# Side-chain replacements in a nanobody against an LprI domain protein

The target is a lysozyme inhibitor LprI N-terminal domain-containing protein, and the sequence here may be a single domain of it.

Target sequence: MKTIIHTSTLFFSCLFSLAFATASHAASFNCAAAKTVTEHTICDTRSLNDADVKMATTYNIVRHLVPMGTRSIIQDQQIKWLKLRDDCRDSVSCLTDVYKMQQQRLDKYMSRIYQQGPF

Starting nanobody: QVQLVESGGGLVQAGGSLRLSCAASGFTFKFSISGWYRQAPGKQRELVAAIFSAGIIIYADFVEGRFTISRGNAKNTVYLQMNSLSVEDTAVYYCATLVYPRGGGPKEYWGQGTQVTVSS

Predicted complex (target, then binder):
Amino acid sequence: MKTIIHTSTLFFSCLFSLAFATASHAASFNCAAAKTVTEHTICDTRSLNDADVKMATTYNIVRHLVPMGTRSIIQDQQIKWLKLRDDCRDSVSCLTDVYKMQQQRLDKYMSRIYQQGPF
Amino acid sequence: QVQLVESGGGLVQAGGSLRLSCAASGFTFKFSISGWYRQAPGKQRELVAAIFSAGIIIYADFVEGRFTISRGNAKNTVYLQMNSLSVEDTAVYYCATLVYPRGGGPKEYWGQGTQVTVSS
């Protein structure tokens, strides 16, 4: 009766996948798992949450559409930007400014993609 | 009491240079996030440059390598060196700082602004 055991294993795997889905995500991180004061501030401030969703969406589009060498540069810049963002701690005005500047940088990559087609 | 005093603005010909200074009292720039903003007539105030507590610096895209922010900790002063100025740089420039007092959240302080006018 090993066929029943394999069927139960597949069923368990489907349930396990569903258990990881949560409704409380910001686009770049899970607000239900927010740990830092900066993460809490972004989650609790509608304009910052919206800015994070927009930034993360733009970042994901850009890094999938640019050549591999450019992708590495954008990824390294994103890591450095996240450290700079966290230096704002719980200042809404500081966070607003750093999200605006990162969005402007990513939008320049988007502009080049539009002008040159897919790449 | 926290005070920010800007100086170094004025009239300059296009292609010229100016050095803005922001002297602080009542706190130390070394442990704050400080920056320069500008506002031209009929436009929203925009960030020009900022220096973060760890010394990381950011510039707005329109700066294009022409401006340099620095912090003189011995004089408790933040500077903005502006080179290759153009008419589009004409604005009131404001020094601003974000201070983290003990036992409270961050507080923003602003200077009164200094006029920069670039003539063609």

The site spans target residues Q77 to K108, two helical stretches joined by a short loop at R89, D90 and S91. Numbering runs sequentially along each chain, with no antibody scheme. All structures and binding outcomes here come from a structure prediction model, and none has been measured in an assay. Each mutant is made from and compared with the current lead, initially the starting nanobody.

## I58->N

Replacing I58 in CDR2 with asparagine gives a mutant that underperforms in silico. A hydrophobic side chain becomes a polar amide, but neither design docks reliably, so contacts cannot explain the result.

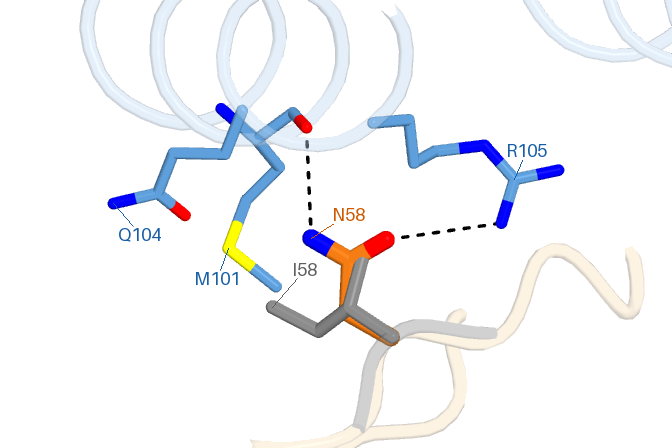
I58->N near target M101, Q104 and R105, with the old binder laid onto the new pose, the old side chain gray, the new one orange and target residues blue. The close-ups each come from a single predicted structure, whose polar contacts are dashed; the description keeps to bonds found in a majority of the models.

## I33->L

With I33->L in CDR1, the nanobody is less likely to bind, by the model. The replacement only moves a branch in the side chain, and the placement on the target remains too uncertain to interpret.

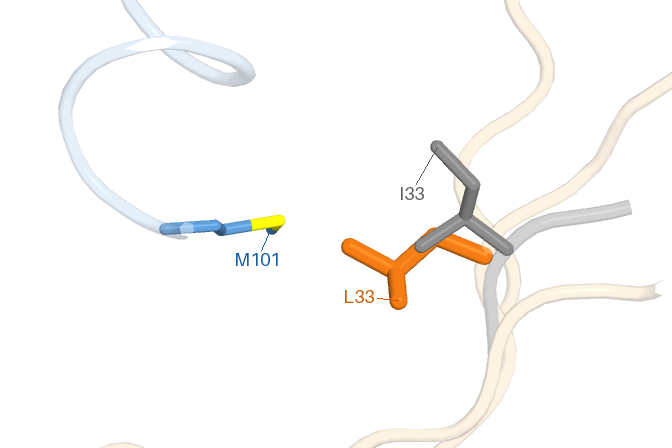
I33->L near target M101, with the old binder laid onto the new pose.

## I33->L, Y100->K and P106->V

Combining I33->L with Y100->K and P106->V in CDR3 also underperforms in silico. CDR3 gains a positive charge and loses a rigid proline, yet no dependable pose emerges. The starting nanobody remains the current lead.

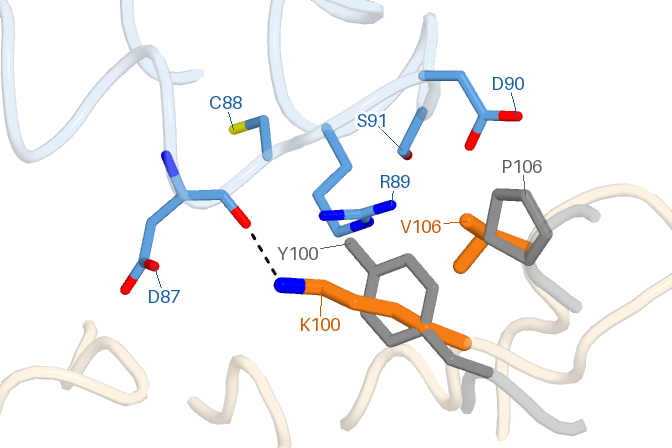
Y100->K and P106->V beside target residues D87 to S91.

## F52->T, I58->N and Y100->R

The mutant carrying F52->T and I58->N in CDR2 and Y100->R in CDR3 outperforms the start in silico by a wide margin and becomes the current lead.

There is now an interface to read. The binder's T52 rests against target L84 and D87, where a small side chain with both a methyl and a hydroxyl plausibly suits the mixed surface. Its N58 hydrogen-bonds to the backbone of target K80 and lies against L84 and M101. Its R100 leans on target R89 despite their like charges. Since the replacements arrive together, none can take the credit alone.

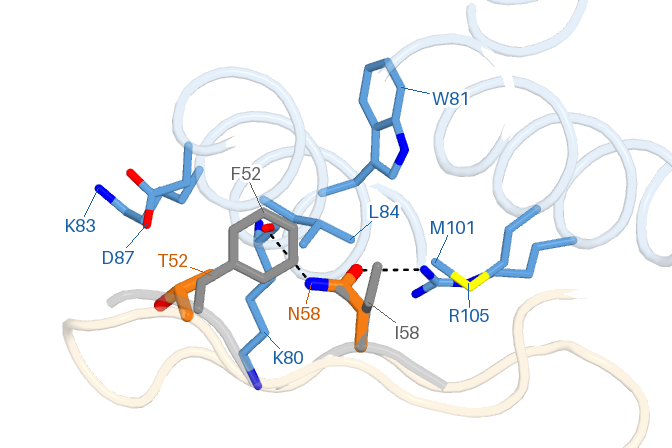
F52->T and I58->N near target K80, L84, D87 and M101, with the old binder laid onto the new pose.

## N58->H

N58->H makes the nanobody far less likely to bind, by the model. Asparagine reaches the backbone of target K80, whereas the histidine mutant cannot be placed reliably at all. The ring may be unable to reproduce the small amide's fit.

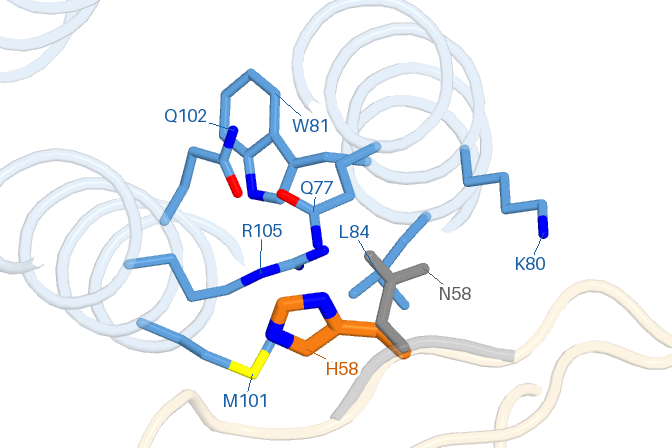
N58->H laid onto the earlier design's pose, near target Q77, K80, L84 and M101.

## P106->A

P106->A in CDR3 outperforms the current lead in silico and is carried forward. Proline lies against target R89 and D90, while alanine keeps the R89 contact and makes a backbone hydrogen bond to D90. Removing the proline ring frees a backbone NH and loosens the chain, which may help CDR3 settle against the target loop.

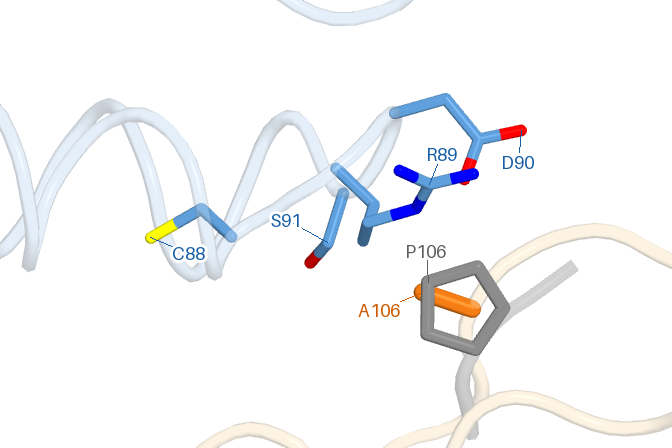
P106->A beside target C88, R89, D90 and S91.

## I33->L

Made in the current lead, I33->L leaves the nanobody more likely to bind, by the model, and is kept. Both isomers touch target L84, D87 and C88, so the visible gains lie elsewhere. The binder's R45 forms a salt bridge with target D97, and its S53 hydrogen-bonds to target D87 through both backbone and side chain.

Moving the branch away from the backbone may let the whole face seat better. The same replacement underperforms in the starting nanobody, so its value depends on the surrounding sequence.

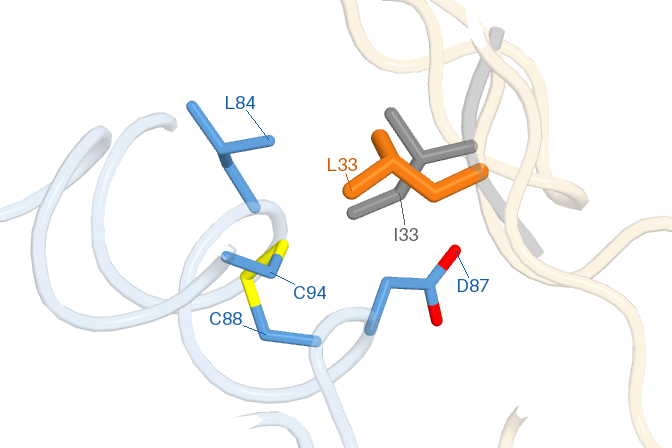
I33->L against target L84, D87, C88 and C94.

## Y59->W

Y59->W in CDR2 performs about level with the current lead in silico and is not kept. Either residue hydrogen-bonds to target R105 through its own backbone, which probably explains the indifference to ring size. The links from binder R45 to target D97 and from binder N58 to target Q77 disappear without evident cost.

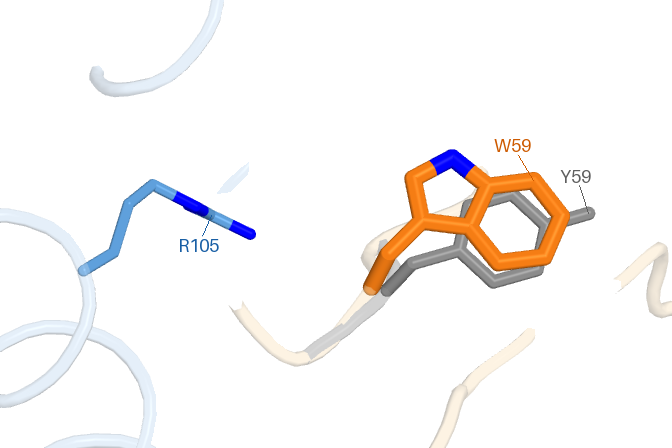
Y59->W beside target R105.

## N58->I

Restoring the original residue with N58->I underperforms in silico. In the current lead, N58 hydrogen-bonds to target Q77 and the K80 backbone while touching L84. Isoleucine meets target W81, L84 and M101, but its side chain can make neither bond. The binder's S32 gains a bond to the target D87 backbone, while its L33 leaves target D87 and C88 and its R45 loses the salt bridge.

This reversal isolates position 58. Asparagine helps in this background, although it does not help the starting nanobody.

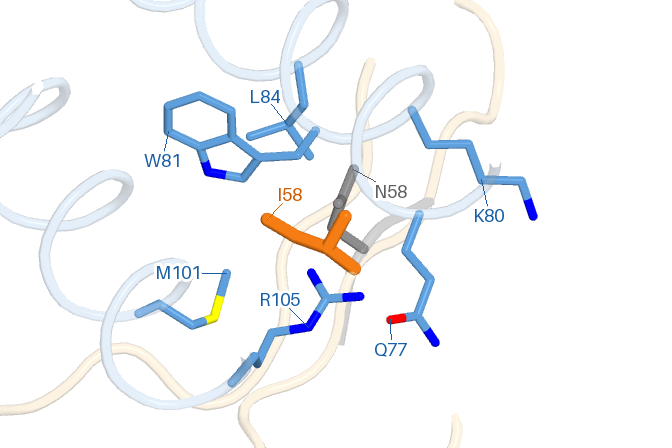
N58->I among target Q77, K80, W81, L84 and M101.

## N58->D

By the model, the N58->D mutant is much less likely to bind. Aspartate forms a salt bridge with target R105 and touches M101, giving up the bonds to Q77 and the K80 backbone. Other contacts shift too: binder I57 gains a backbone bond to target K80, and binder S53 loses its backbone bond to target D87.

Aspartate has nearly the shape of asparagine but lacks the NH2 donor. That loss, or the added charge, seems to outweigh the new salt bridge.

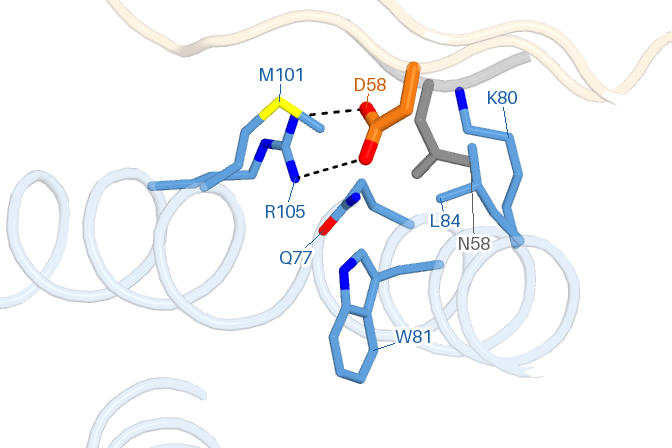
N58->D near target Q77, K80, M101 and R105.

## R100->E

Reversing a CDR3 charge with R100->E leaves the nanobody about as likely to bind, by the model, and arginine stays. Arginine pairs with target D87 but sits near the positive R89, while glutamate pairs with R89 instead. Both lie against R89, so one salt bridge appears to substitute for the other.

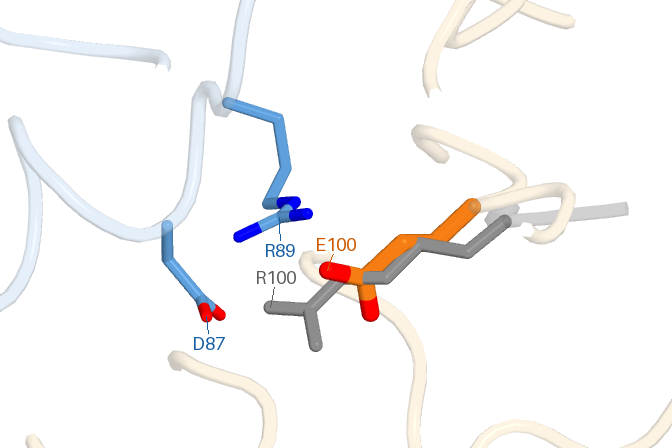
R100->E beside target D87 and R89.

## N58->Q

N58->Q underperforms heavily in silico. The amide is preserved but sits one methylene farther out, where it bonds to target Q102 in place of Q77 and the K80 backbone, and the side chain lies along M101 and R105. The binder's L47 and I56 gain contacts, but its Q44 and R45 lose their links to target K100 and D97. Reach appears to matter as well as the functional group.

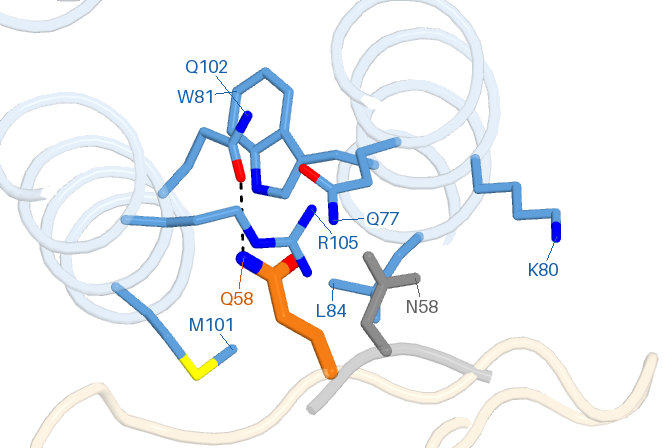
N58->Q near target Q77, K80, M101, Q102 and R105.

## T52->D, S53->R and G105->K

Together, T52->D and S53->R in CDR2 and G105->K in CDR3 make binding less likely, by the model. The binder's R53 keeps the backbone bond to target D87 and forms a salt bridge with it, and its K105 rests on target D90, which glycine only grazes. However, binder D52 loses target L84 and brings a negative charge close to D87. The binder's R45 and D61 also lose contacts with target D97 and K108. Repulsion is a plausible cause, though this mutant cannot separate the replacements.

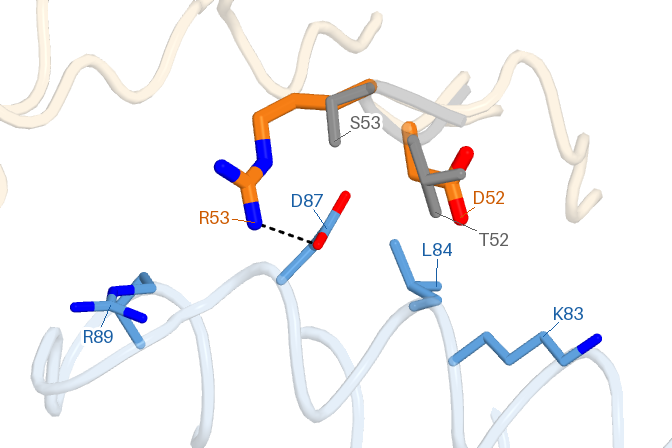
T52->D and S53->R near target K83, L84, D87 and R89.

## T52->E

On its own, T52->E greatly underperforms the current lead in silico. Like aspartate, glutamate gives up threonine's contact with target L84 and puts a carboxylate beside D87. This strengthens the inference that an acid is poorly suited to binder position 52.

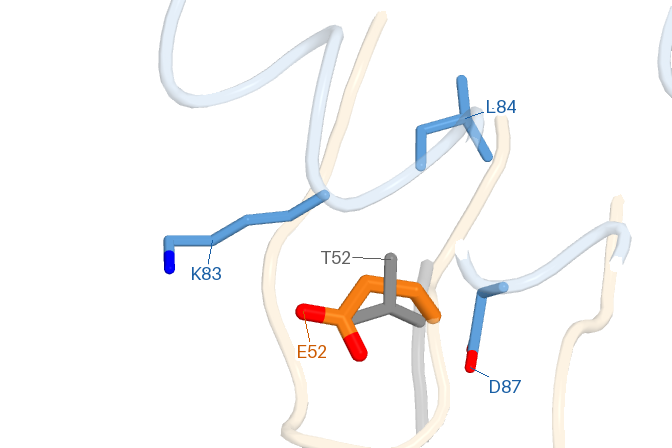
T52->E beside target K83, L84 and D87.

## N58->F

With N58->F, the nanobody is far less likely to bind, by the model. The ring touches target W81, L84, M101 and R105 but cannot make asparagine's hydrogen bonds. Broader hydrophobic contact apparently does not replace a compact polar fit.

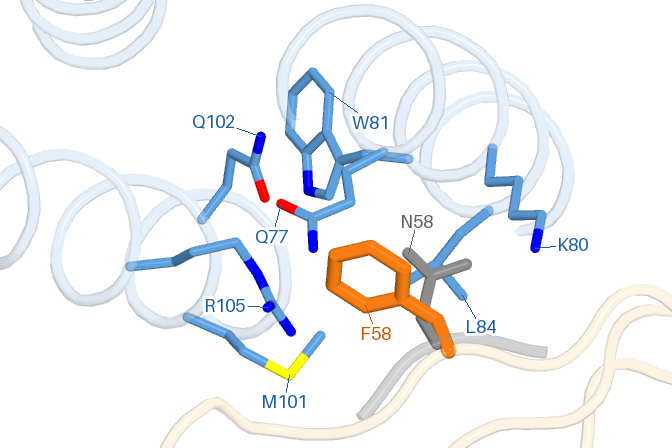
N58->F among target W81, L84, M101 and R105.

## I57->T, N58->V and L98->N

The combination of I57->T and N58->V in CDR2 with L98->N in CDR3 underperforms in silico. Binder position 57 only brushes target K80 either way. Valine at 58 touches target K80, L84 and M101 without the amide's bonds. At 98, leucine's contacts with target C88, S91 and C94 give way to a hydrogen bond to the C88 backbone, and binder T52 also slips off target D87. The changes at 58 and 98 are the likelier causes, but their shares are unknown.

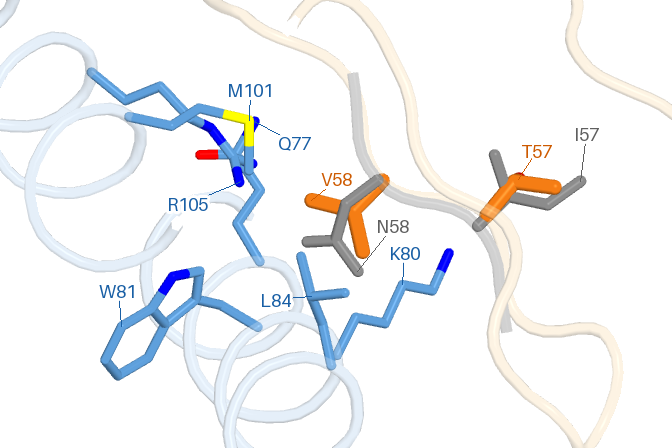
N58->V and I57->T near target Q77, K80, L84 and M101.

## L33->Y

L33->Y roughly matches the current lead in silico, and leucine is retained. Tyrosine keeps target L84 and trades D87 and C88 for C94. The binder's N58 exchanges target Q77 for R105 and M101, while its Y37 loses a bond to target D97 and its L98 leaves target S91. The gains and losses seem to balance, suggesting room for a larger side chain.

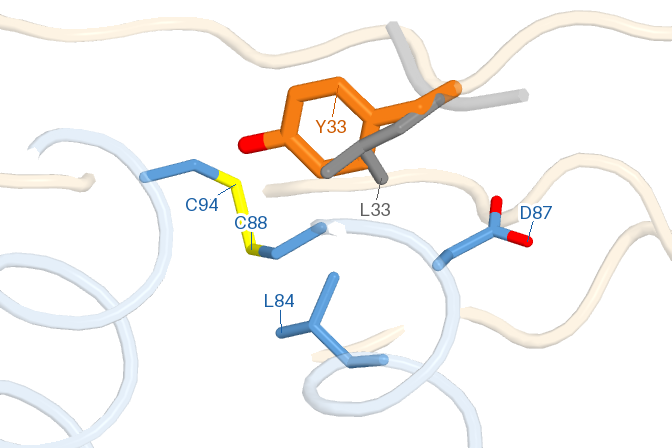
L33->Y against target L84, D87, C88 and C94.

## Y59->M

By the model, Y59->M makes binding neither clearly more nor less likely, so tyrosine stays. The backbone bond to target R105 survives without an aromatic ring. The binder's E64 switches its salt bridge from target K108 to R105, and its R45 again releases target D97 with little effect.

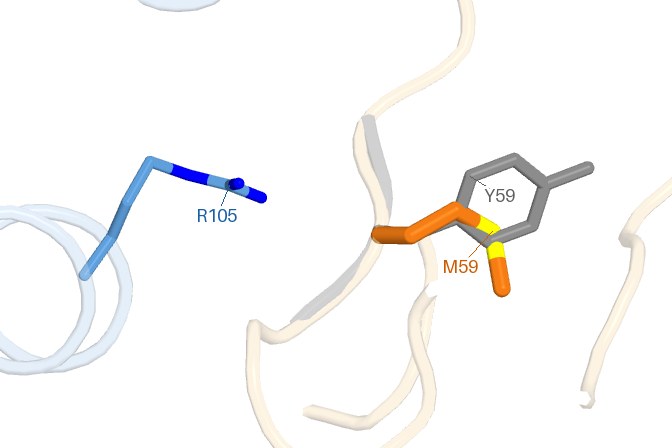
Y59->M beside target R105.

## The design with I33->L, F52->T, I58->N, Y100->R and P106->A

The best design overall carries these five replacements and far outperforms the start in silico, with a confidently predicted interface.

Final nanobody: QVQLVESGGGLVQAGGSLRLSCAASGFTFKFSLSGWYRQAPGKQRELVAAITSAGIINYADFVEGRFTISRGNAKNTVYLQMNSLSVEDTAVYYCATLVRPRGGGAKEYWGQGTQVTVSS

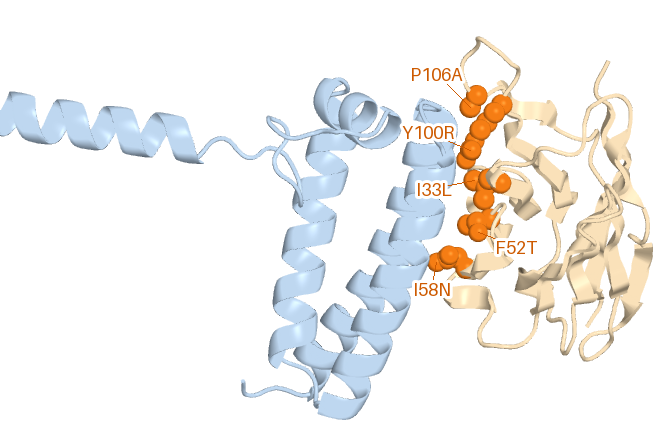
The whole final complex, with the target pale blue, the binder pale orange and the side chains that differ from the start as orange spheres.

## What this target wants from a binder

The predictions favor compact polar side chains at two CDR2 positions around target L84. At binder position 58, asparagine reaches the K80 backbone and Q77 of the target, and in this pose it beats every alternative tried. Histidine, aspartate, glutamine and phenylalanine cost the most, and isoleucine costs less. At binder position 52, threonine fits against target L84 and D87, and acids are best avoided.

Toward the target loop, the predictions favor leucine at binder position 33, with tyrosine about equal, and alanine over proline at 106. Binder L98 covers target C88 and C94 and looks worth keeping, although it is never changed alone. The framework contributes too, with Y37 and R45 at target D97 and L47 on target V98 and M101, but these positions are untested.

There is more freedom at binder position 59, which interacts through its backbone, and at 100, where arginine and glutamate each find a partner. Elsewhere, the predictions do not favor an extra salt bridge or a larger hydrophobic contact that comes at the expense of the close fit of the binder's T52 and N58.